The target was a bacterial DUF523 domain-containing protein.

Target sequence: MILVSSCLAGYEVRYNGSHSLNKTVKQLLDENKATAVCPELLGGFSTPRQPAEILGGNGYDVLDGNAKVIDDSGSDVTDLYIKGAYLTLEKAIEVKATMVILKEYSPSCGSSMIYNGEFKNQRIVGNGVTTALLMRNGIEVFSEENLIEGLIDSIELG

Starting minibinder sequence: QNSLSRRERRRLRREIRRILRFLQKRLSREEKEDLTQEFFEMIRRGASLRELLEWARRKKREVMQ

This is the structural model for those sequences.
């Protein structure tokens, strides 16, 4: 089973109420090879919500207590992001996910790139809070930017 | 395809991955999504590793032109 972000499946669950539909993710869902999740909604956020960035590091640093997730109003939303991450891990274990496909650049979900916490559209190498937790637990995470890598891995499972 | 040794399958998969990484560094976001969709459709229809490799090599030649 593949776990996928709801926004990549076309659900309007991004912070601004939009989606990031990905045709390959949609087909995986239509074929019952994937199930959808939104880590931020699991954490207790609504749609729409204030955009957020990790300040002071990456998702590992947030999990270790060395960085925070702040929204664009300055509010500390770290605990909600951590809650969503653990609930996502629980879902991934429940469905025996062999890989997870999440939204790139997200402070929860970024697989390789995130924003730097300055709210100036500056991208850095790093991962989101949910991605970091999943990877610590041996679960591979991809994004819409690199999911083809996960598809190559899936050939051996077929 | 099932007659390939584990070593041969690993070699072909490694070569396919190398070519796809090359392509992703050079393609636009829309082109990367199209590439991914084509690859997925080939997997769905049961393309062999050799067919996937030949497809990847063709895509690489197209980008190099």
């Amino acid at each position: 089973m593949i776990l996928v972000s709801s926004c990549l499946a076309g659900y309007e669950v991004r912070y601004n109420g939009s989606h990031s539909l990905n045709k390959t993710v949609k087909q995986l869902l239509d074929e019952n090879k994937a199930t959808a999740v939104c880590p931020e909604l699991l954490g207790g956020f609504s749609t729409p919500r204030q955009p957020a960035e990790i300040l002071g590091g990456n998702g590992y640093d947030v999990l270790d207590g060395n960085a925070k997730v702040i929204d664009d109003s300055g509010s500390d939303v770290t605990d909600l992001y951590i809650k969503g991450a653990y609930l996502t891990l629980e879902k991934a274990i429940e469905v025996k996910a062999t890989m997870v496909i999440l939204k790139e650049y997200s402070p929860s979900c970024g697989s390789s790139m995130i924003y730097n916490g300055e709210f100036k559209n500056q991208r850095i190498v790093g991962n989101g809070v949910t991605t970091a937790l999943l990877m610590r637990n041996g679960i591979e995470v991809f994004s819409e930017e690199n999911l083809i890598e996960g598809l190559i891995d899936s050939i051996e499972l077929g | 395809q099932n007659s390939l040794s584990r070593r041969e399958r690993r070699r072909l998969r490694r070569e396919i991955r190398r070519i796809l990484r090359f392509l992703q560094k050079r393609l636009s976001r829309e082109e990367k999504e199209d590439l991914t969709q084509e690859f997925f459709e080939m997997i769905r229809r049961g393309a062999s590793l050799r067919e996937l490799l030949e497809w990847a090599r063709r895509k690489k030649r197209e980008v190099m032109q």

None of these binders was made or assayed, and all structures and effects on binding are predictions.

## Mutant 1: R44N

The R44N mutant was predicted to bind about as well as its parent, the starting design. Arg44, in the binder's second helix, had formed a salt bridge with target Glu31, whereas the shorter, neutral asparagine only grazed target Gln27, Glu31 and Lys33. The bridge therefore seemed dispensable, at least with this polar replacement. The edit was not kept.

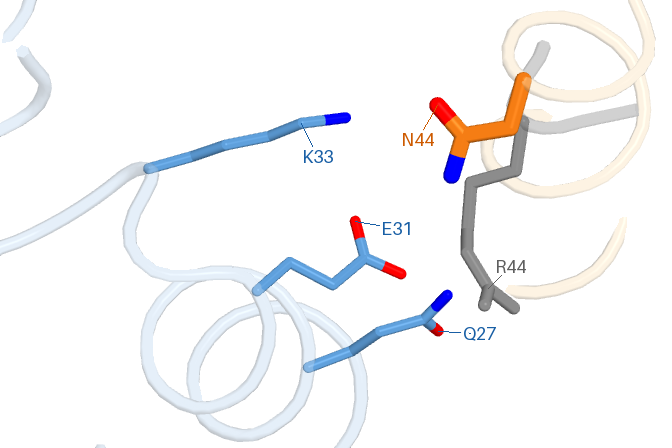
R44N near target Gln27, Glu31 and Lys33, with the old side chain in gray, the new one in orange and target residues in blue. Throughout, dashed lines are the polar contacts of just the one model drawn; a bond that most other predictions lack is treated as absent in the text.

## Mutant 2: Q37T

Predicted affinity fell after Q37T, and the edit was discarded. In the second helix, the binder's Gln37 had hydrogen-bonded to target Thr24, including its backbone, and to Gln27. The mutant gave no reliable pose, so its contacts could not be assessed. Threonine is short and branches close to the backbone, and it may have been unable to reach the target or less suited to the helix.

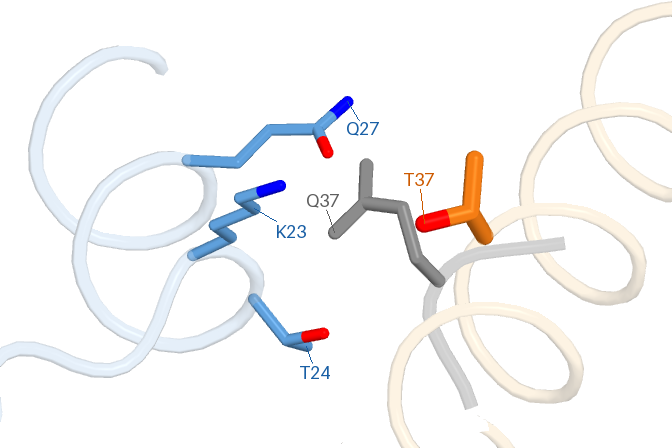
Q37T beside target Lys23, Thr24 and Gln27.

## Mutant 3: Q37F

Carrying Q37F, the binder was expected to bind better than the parent. Phenylalanine gave up the glutamine's hydrogen bonds and instead lay against target Lys23, Thr24 and Gln27. Nearby, binder Glu33 gained packing against Lys23, and binder Asp34 formed a salt bridge with it.

Although these target residues are polar, their side chains contain carbon surfaces that a ring can cover. Taken with the threonine result, this suggested that reaching the patch mattered more than hydrogen bonding to it. The Q37F mutant became the parent.

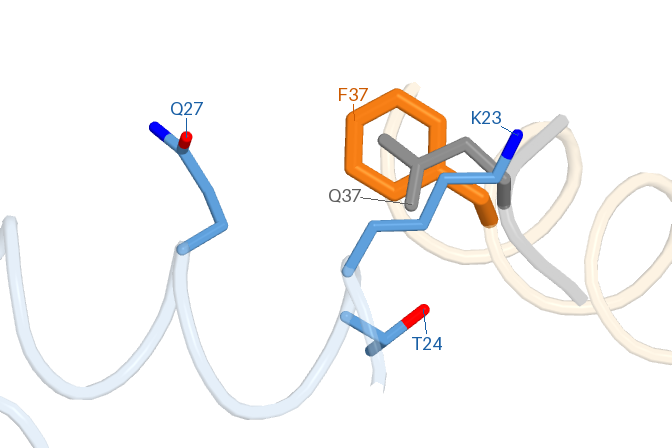
Q37F beside target Lys23, Thr24 and Gln27.

## Mutant 4: F39Y

The F39Y mutant was predicted to bind far more weakly than the parent and was dropped. Phe39, in the binder's second helix, had rested on Ile148, Leu151 and Ile152, the hydrophobic face of a target helix. Tyrosine kept these contacts and also touched target Ile155, while binder Arg17 lost its salt bridge to target Glu149. The added hydroxyl found no hydrogen-bonding partner on the target, and placing it among nonpolar side chains was probably costly.

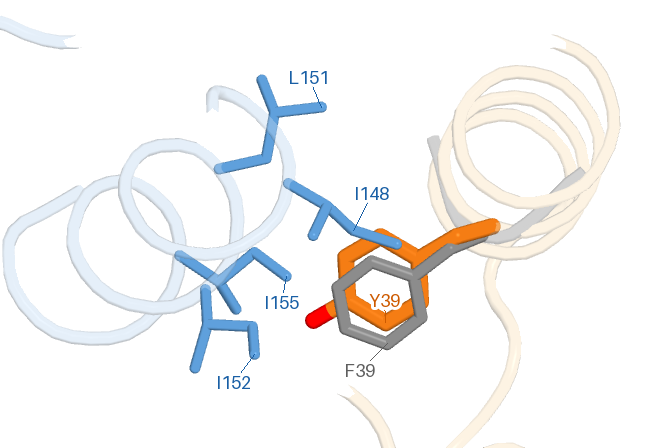
F39Y with target Ile148, Leu151, Ile152 and Ile155.

## Mutant 5: R44T

Computed affinity was reduced by R44T, so the parent was retained. The binder's Arg44 had both packed against target Glu31 and paired with its charge, but threonine merely brushed target Lys33. In the first helix, binder Arg13 shifted its packing from target Glu156 to Leu157. Since asparagine had given up the same salt bridge without evident cost, albeit in an earlier parent, threonine's branched shape may have contributed to the decline.

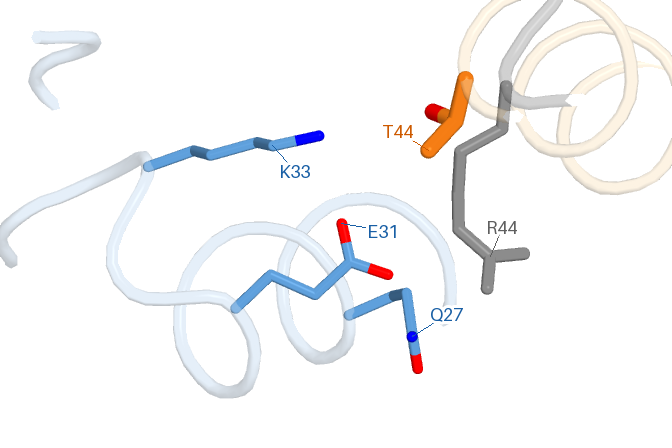
R44T near target Gln27, Glu31 and Lys33.

## Mutant 6: R17Y

With R17Y, the binder was modelled as binding much worse than the parent, and the edit was set aside. From the binder's first helix, Arg17 had formed salt bridges with target Glu149 and Asp153 while lying against Ile152. Tyrosine packed against Glu149 and Ile152 but offered no positive charge. This acidic border of the hydrophobic face evidently suited arginine, whose carbon chain can cover nonpolar surface while its tip meets carboxylates.

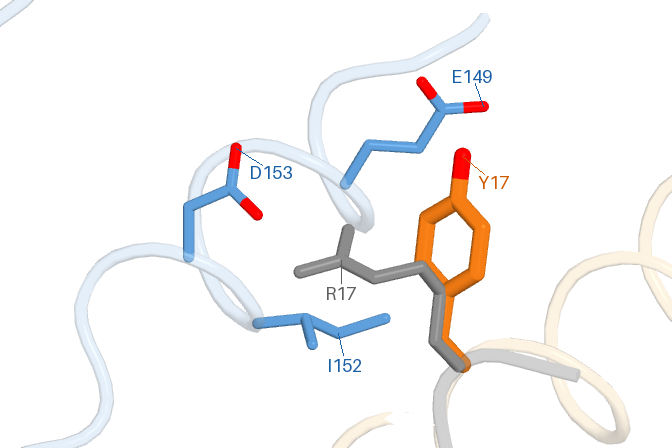
R17Y with target Glu149, Ile152 and Asp153.

## Mutant 7: F39I

The F39I mutant was expected to show much weaker binding than the parent and was not retained. Where the binder's phenylalanine had spanned target Ile148, Leu151 and Ile152, isoleucine reached only Ile148. Binder Leu20 also lost its contact with Ile148, and binder Arg29 lost both a salt bridge to target Glu145 and an unfavorable approach to target Arg123. Hydrophobicity alone appeared insufficient here, with the smaller, branched side chain probably leaving the site underfilled.

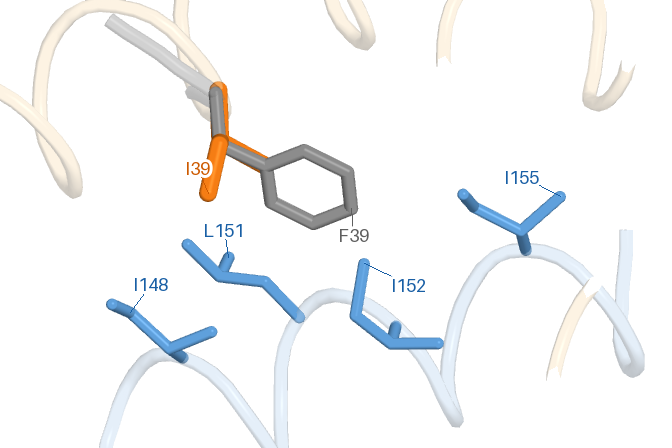
F39I with target Ile148, Leu151, Ile152 and Ile155.

## Mutant 8: R13K

Predicted affinity improved after R13K. Arg13, in the binder's first helix, had packed against target Ile152, Ile155 and Glu156. Lysine donated hydrogen bonds to the backbone of target Ile152, Asp153 and Ile155, and packed against those residues and Leu157. Binder Arg9 also gained packing with Leu157.

Here the target helix ends and gives way to a loop, leaving backbone carbonyls without their usual helical partners. Lysine's compact ammonium group probably fitted among them better than the broad, flat tip of arginine. The Q37F/R13K design became the parent.

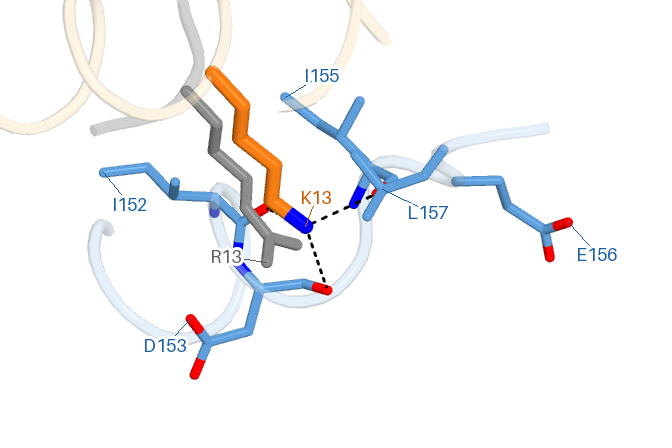
R13K with target Ile152, Asp153, Ile155, Glu156 and Leu157.

## Mutant 9: R9K

Bearing R9K, the binder was predicted to bind much like the parent, which stayed in place. Arg9, a turn before Lys13 in the binder's first helix, had hydrogen-bonded to the backbone of target Glu156 and Leu157 and packed against Leu157. Lysine preserved the interactions with Leu157 but lost the bond to Glu156. Either long, basic side chain seemed adequate beside this loop, so the advantage of lysine at position 13 was apparently specific to that site.

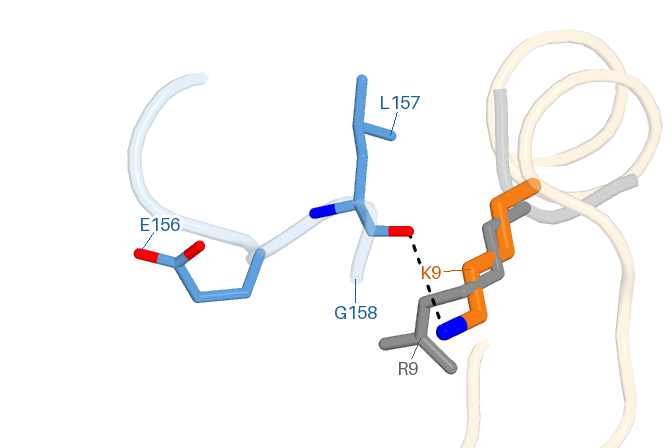
R9K beside target Glu156, Leu157 and Gly158.

## Mutant 10: R44L

The R44L mutant was computed to bind far more weakly than the parent and was discarded. Leucine at binder position 44 gave up the salt bridge to target Glu31 and packed against target Lys33. Contacts changed along the second helix: binder Phe37 left target Lys23, binder Phe40 exchanged target Gln27 for Ile2, and binder Glu41 came close to the similarly charged target Glu31. A new backbone hydrogen bond between binder Glu33 and target Thr24 did not compensate. Given the tolerance of asparagine, this rearrangement seemed a likelier cause than the missing bridge alone.

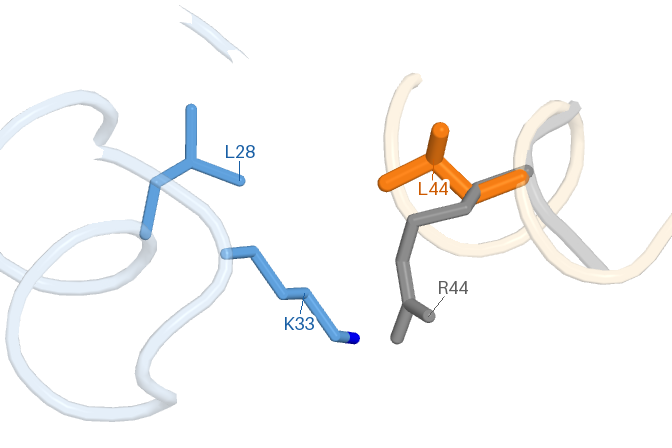
R44L near target Leu28 and Lys33, with the old binder superimposed on the new pose.

## Mutant 11: F39M

Modelled affinity dropped sharply after F39M, and the binder's Phe39 was kept. Methionine touched the same target residues, Ile148, Leu151 and Ile152, so the contacts did not explain the loss. A flexible chain may have filled the space less snugly than a rigid ring. Together with tyrosine and isoleucine, it pointed to a site selective for both the shape and the nonpolar character of phenylalanine.

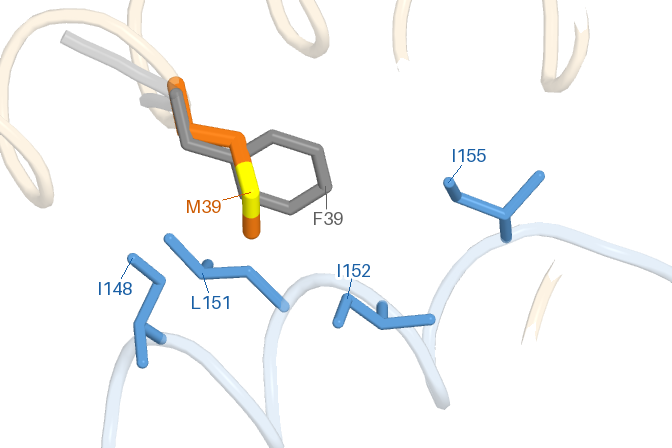
F39M with target Ile148, Leu151, Ile152 and Ile155.

## Mutant 12: I43K

Carrying I43K, the binder was expected to bind much worse than the parent, and the edit was abandoned. Ile43, in the binder's second helix, had packed against target Leu151 and Ile155. Lysine instead hydrogen-bonded to target Ser154 and the backbone of Leu151, and touched Leu157. Meanwhile, binder Lys13 lost its bonds to the backbone of Ile152 and Ile155, and binder Arg9 lost its packing with Leu157. The new charge appeared both to remove useful hydrophobic contact and to disturb the arrangement at the end of the target helix.

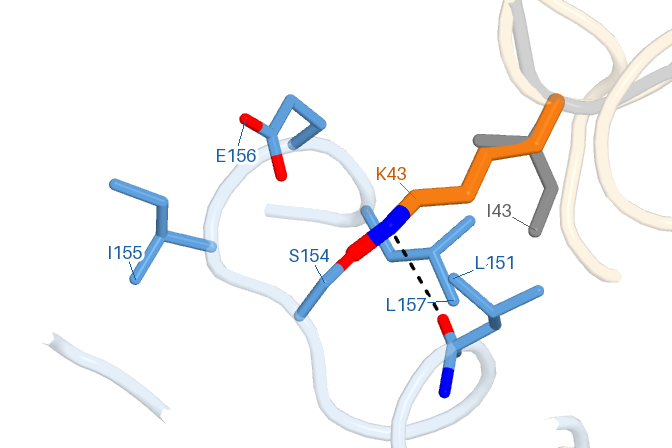
I43K with target Leu151, Ser154, Ile155, Glu156 and Leu157.

## Mutant 13: K13M

The K13M mutant was predicted to bind more weakly than the parent and was not carried forward. Methionine resembles lysine in length but lacks its ammonium group. It packed against target Ile155 and Glu156 and made none of the backbone hydrogen bonds of the binder's Lys13. Binder Arg9 and Leu49 lost packing with target Leu157 and Ile155, respectively. Although Arg9 gained a bond to the Ile155 backbone and binder Arg17 a salt bridge to Glu156, the result supported a role for lysine's charged tip.

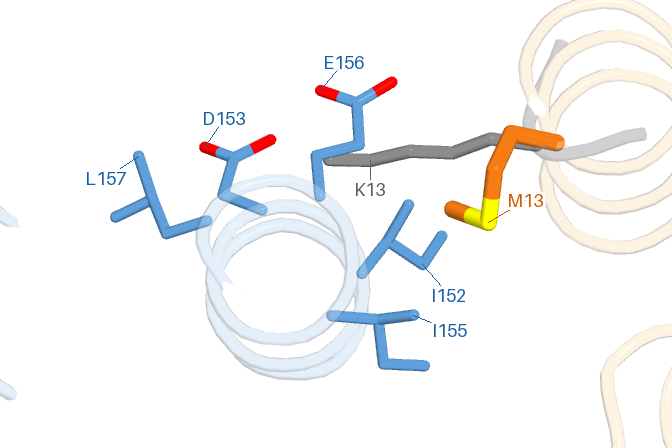
K13M with target Ile152, Asp153, Ile155, Glu156 and Leu157.

## Mutant 14: D34S

Computed affinity was essentially unchanged by D34S, and the parent stood. Asp34, in the binder's second helix, had formed a salt bridge with target Lys23, whereas serine made no consistent contact with the target. The bridge probably contributed little, as is common when charges can interact equally well with water. This also suggested that it had not been the main source of the gain from Q37F.

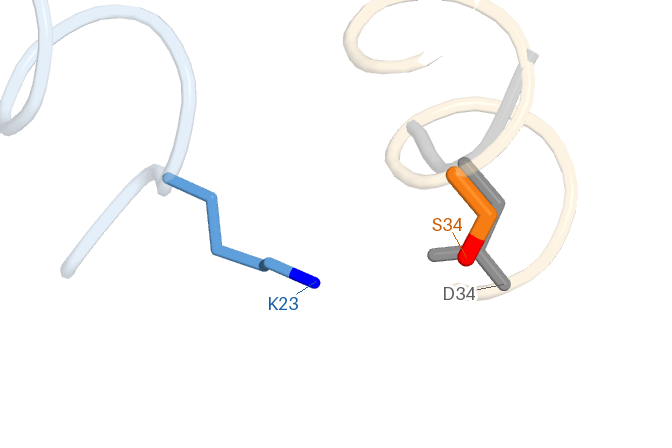
D34S near target Lys23.

## Mutant 15: I43L

With I43L, the binder was predicted to bind better than the parent. Leucine at binder position 43 packed against target Leu151 and Ile155, just as isoleucine had, so the contacts offered no direct explanation. Its branch lies farther from the backbone, which may have improved the fit or stabilized the second helix. Unlike lysine, it also preserved the nonpolar character of the site. The Q37F/R13K/I43L design became the parent.

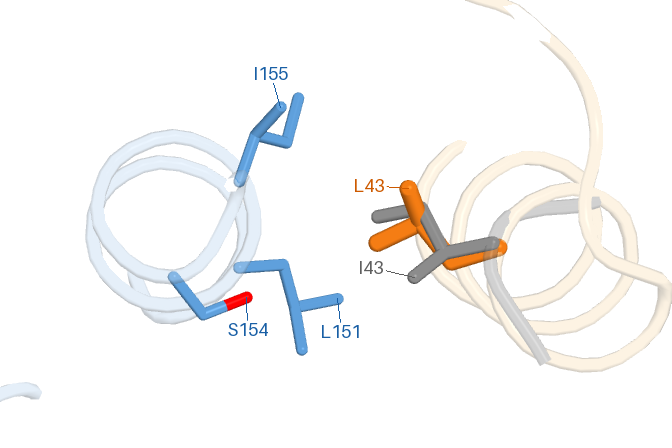
I43L with target Leu151, Ser154 and Ile155.

## Mutant 16: E41Q

The E41Q mutant was expected to bind on a par with the parent and was not adopted. At position 41 in the binder's second helix, glutamate and glutamine each made only marginal contact with target Gln27. Binder Arg6 gained packing with target Leu157, and binder Arg44 with Gln27, without evident benefit. The charge seemed to matter little at this peripheral position.

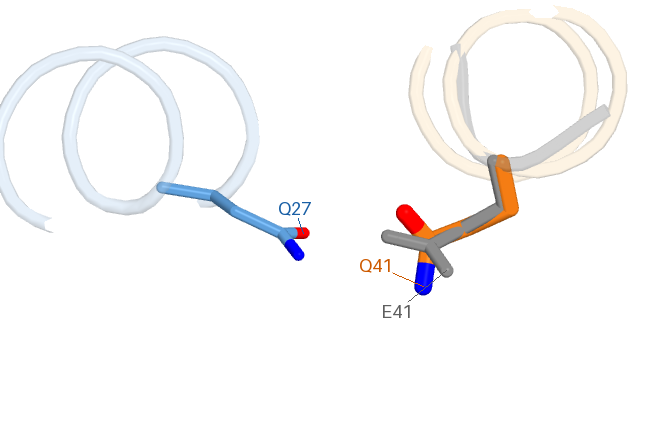
E41Q near target Gln27.

## Mutant 17: Q1N

Predicted affinity stayed about the same after Q1N, leaving the parent in place. The binder's first residue lay in a loop and made no persistent contact with the target as either glutamine or asparagine. Shortening a polar side chain outside the interface presumably had little to affect.

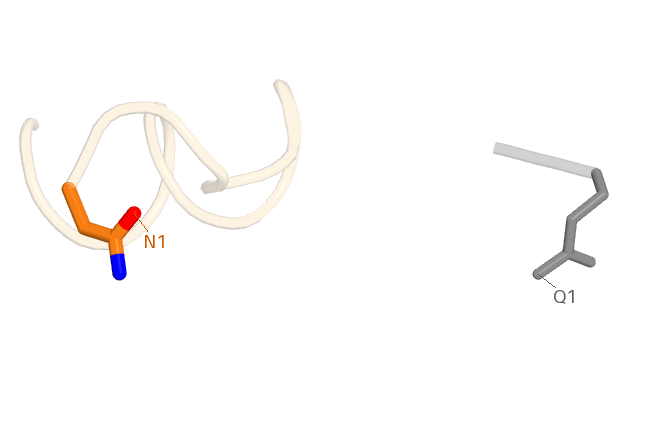
Q1N, with the old binder superimposed on the new pose and no target residue close enough to be drawn.

## Mutant 18: R10I

Carrying R10I, the binder was modelled as binding like the parent, and the edit was not kept. Arg10, in the binder's first helix, had scarcely reached target Leu157, whereas isoleucine packed against it. A hydrophobic contact with this loop residue, at the edge of the interface, apparently brought little net benefit.

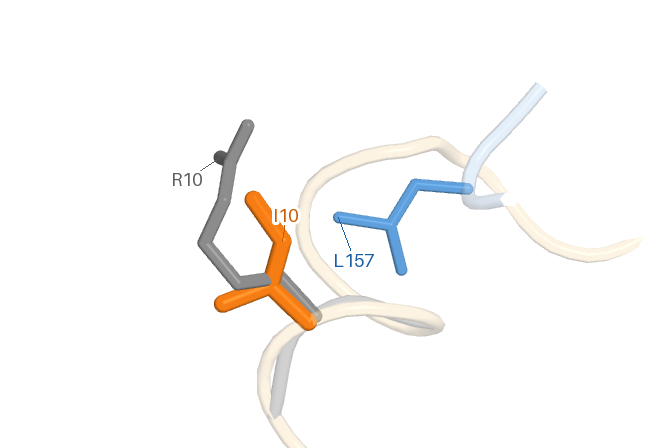
R10I beside target Leu157.

## The final design and the target's preferences

The best design overall was Q37F/R13K/I43L. It had a confidently modelled interface and was predicted to bind far better than the starting design.

Final sequence: QNSLSRRERRRLKREIRRILRFLQKRLSREEKEDLTFEFFEMLRRGASLRELLEWARRKKREVMQ

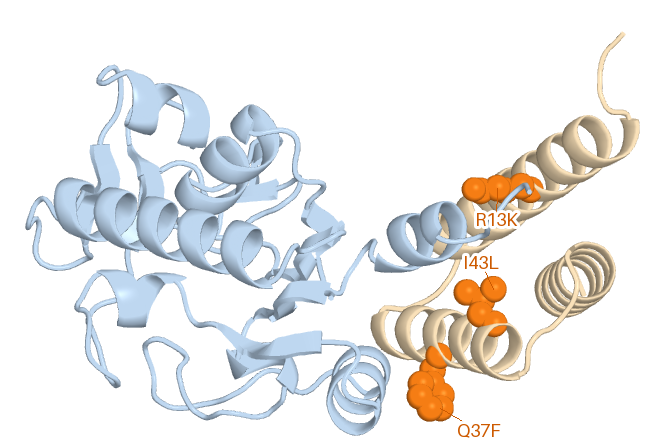
The whole final complex, with the target in pale blue, the binder in pale orange and side chains that differ from the start as orange spheres.

The predictions favored close nonpolar packing against target Ile148, Leu151, Ile152 and Ile155. On the binder, phenylalanine was preferred at position 39, and leucine at position 43. Binder Leu20, Leu35, Thr36, Phe40 and Leu49 completed this surface, although they were never varied. On the neighboring target helix, the aromatic ring of binder Phe37 was favored for covering Lys23 and Thr24.

Around this core, the predictions favored positive charge at particular binder positions: Lys13 against the backbone at the end of the target helix, and Arg17 beside target Glu149 and Asp153. Position 44 suited arginine or asparagine, while the edits tried at positions 1, 9, 10, 34 and 41 made little difference. The changes to avoid, on these predictions, were tyrosine, isoleucine or methionine at 39, lysine at 43, threonine at 37, threonine or leucine at 44, and uncharged replacements such as methionine at 13 or tyrosine at 17.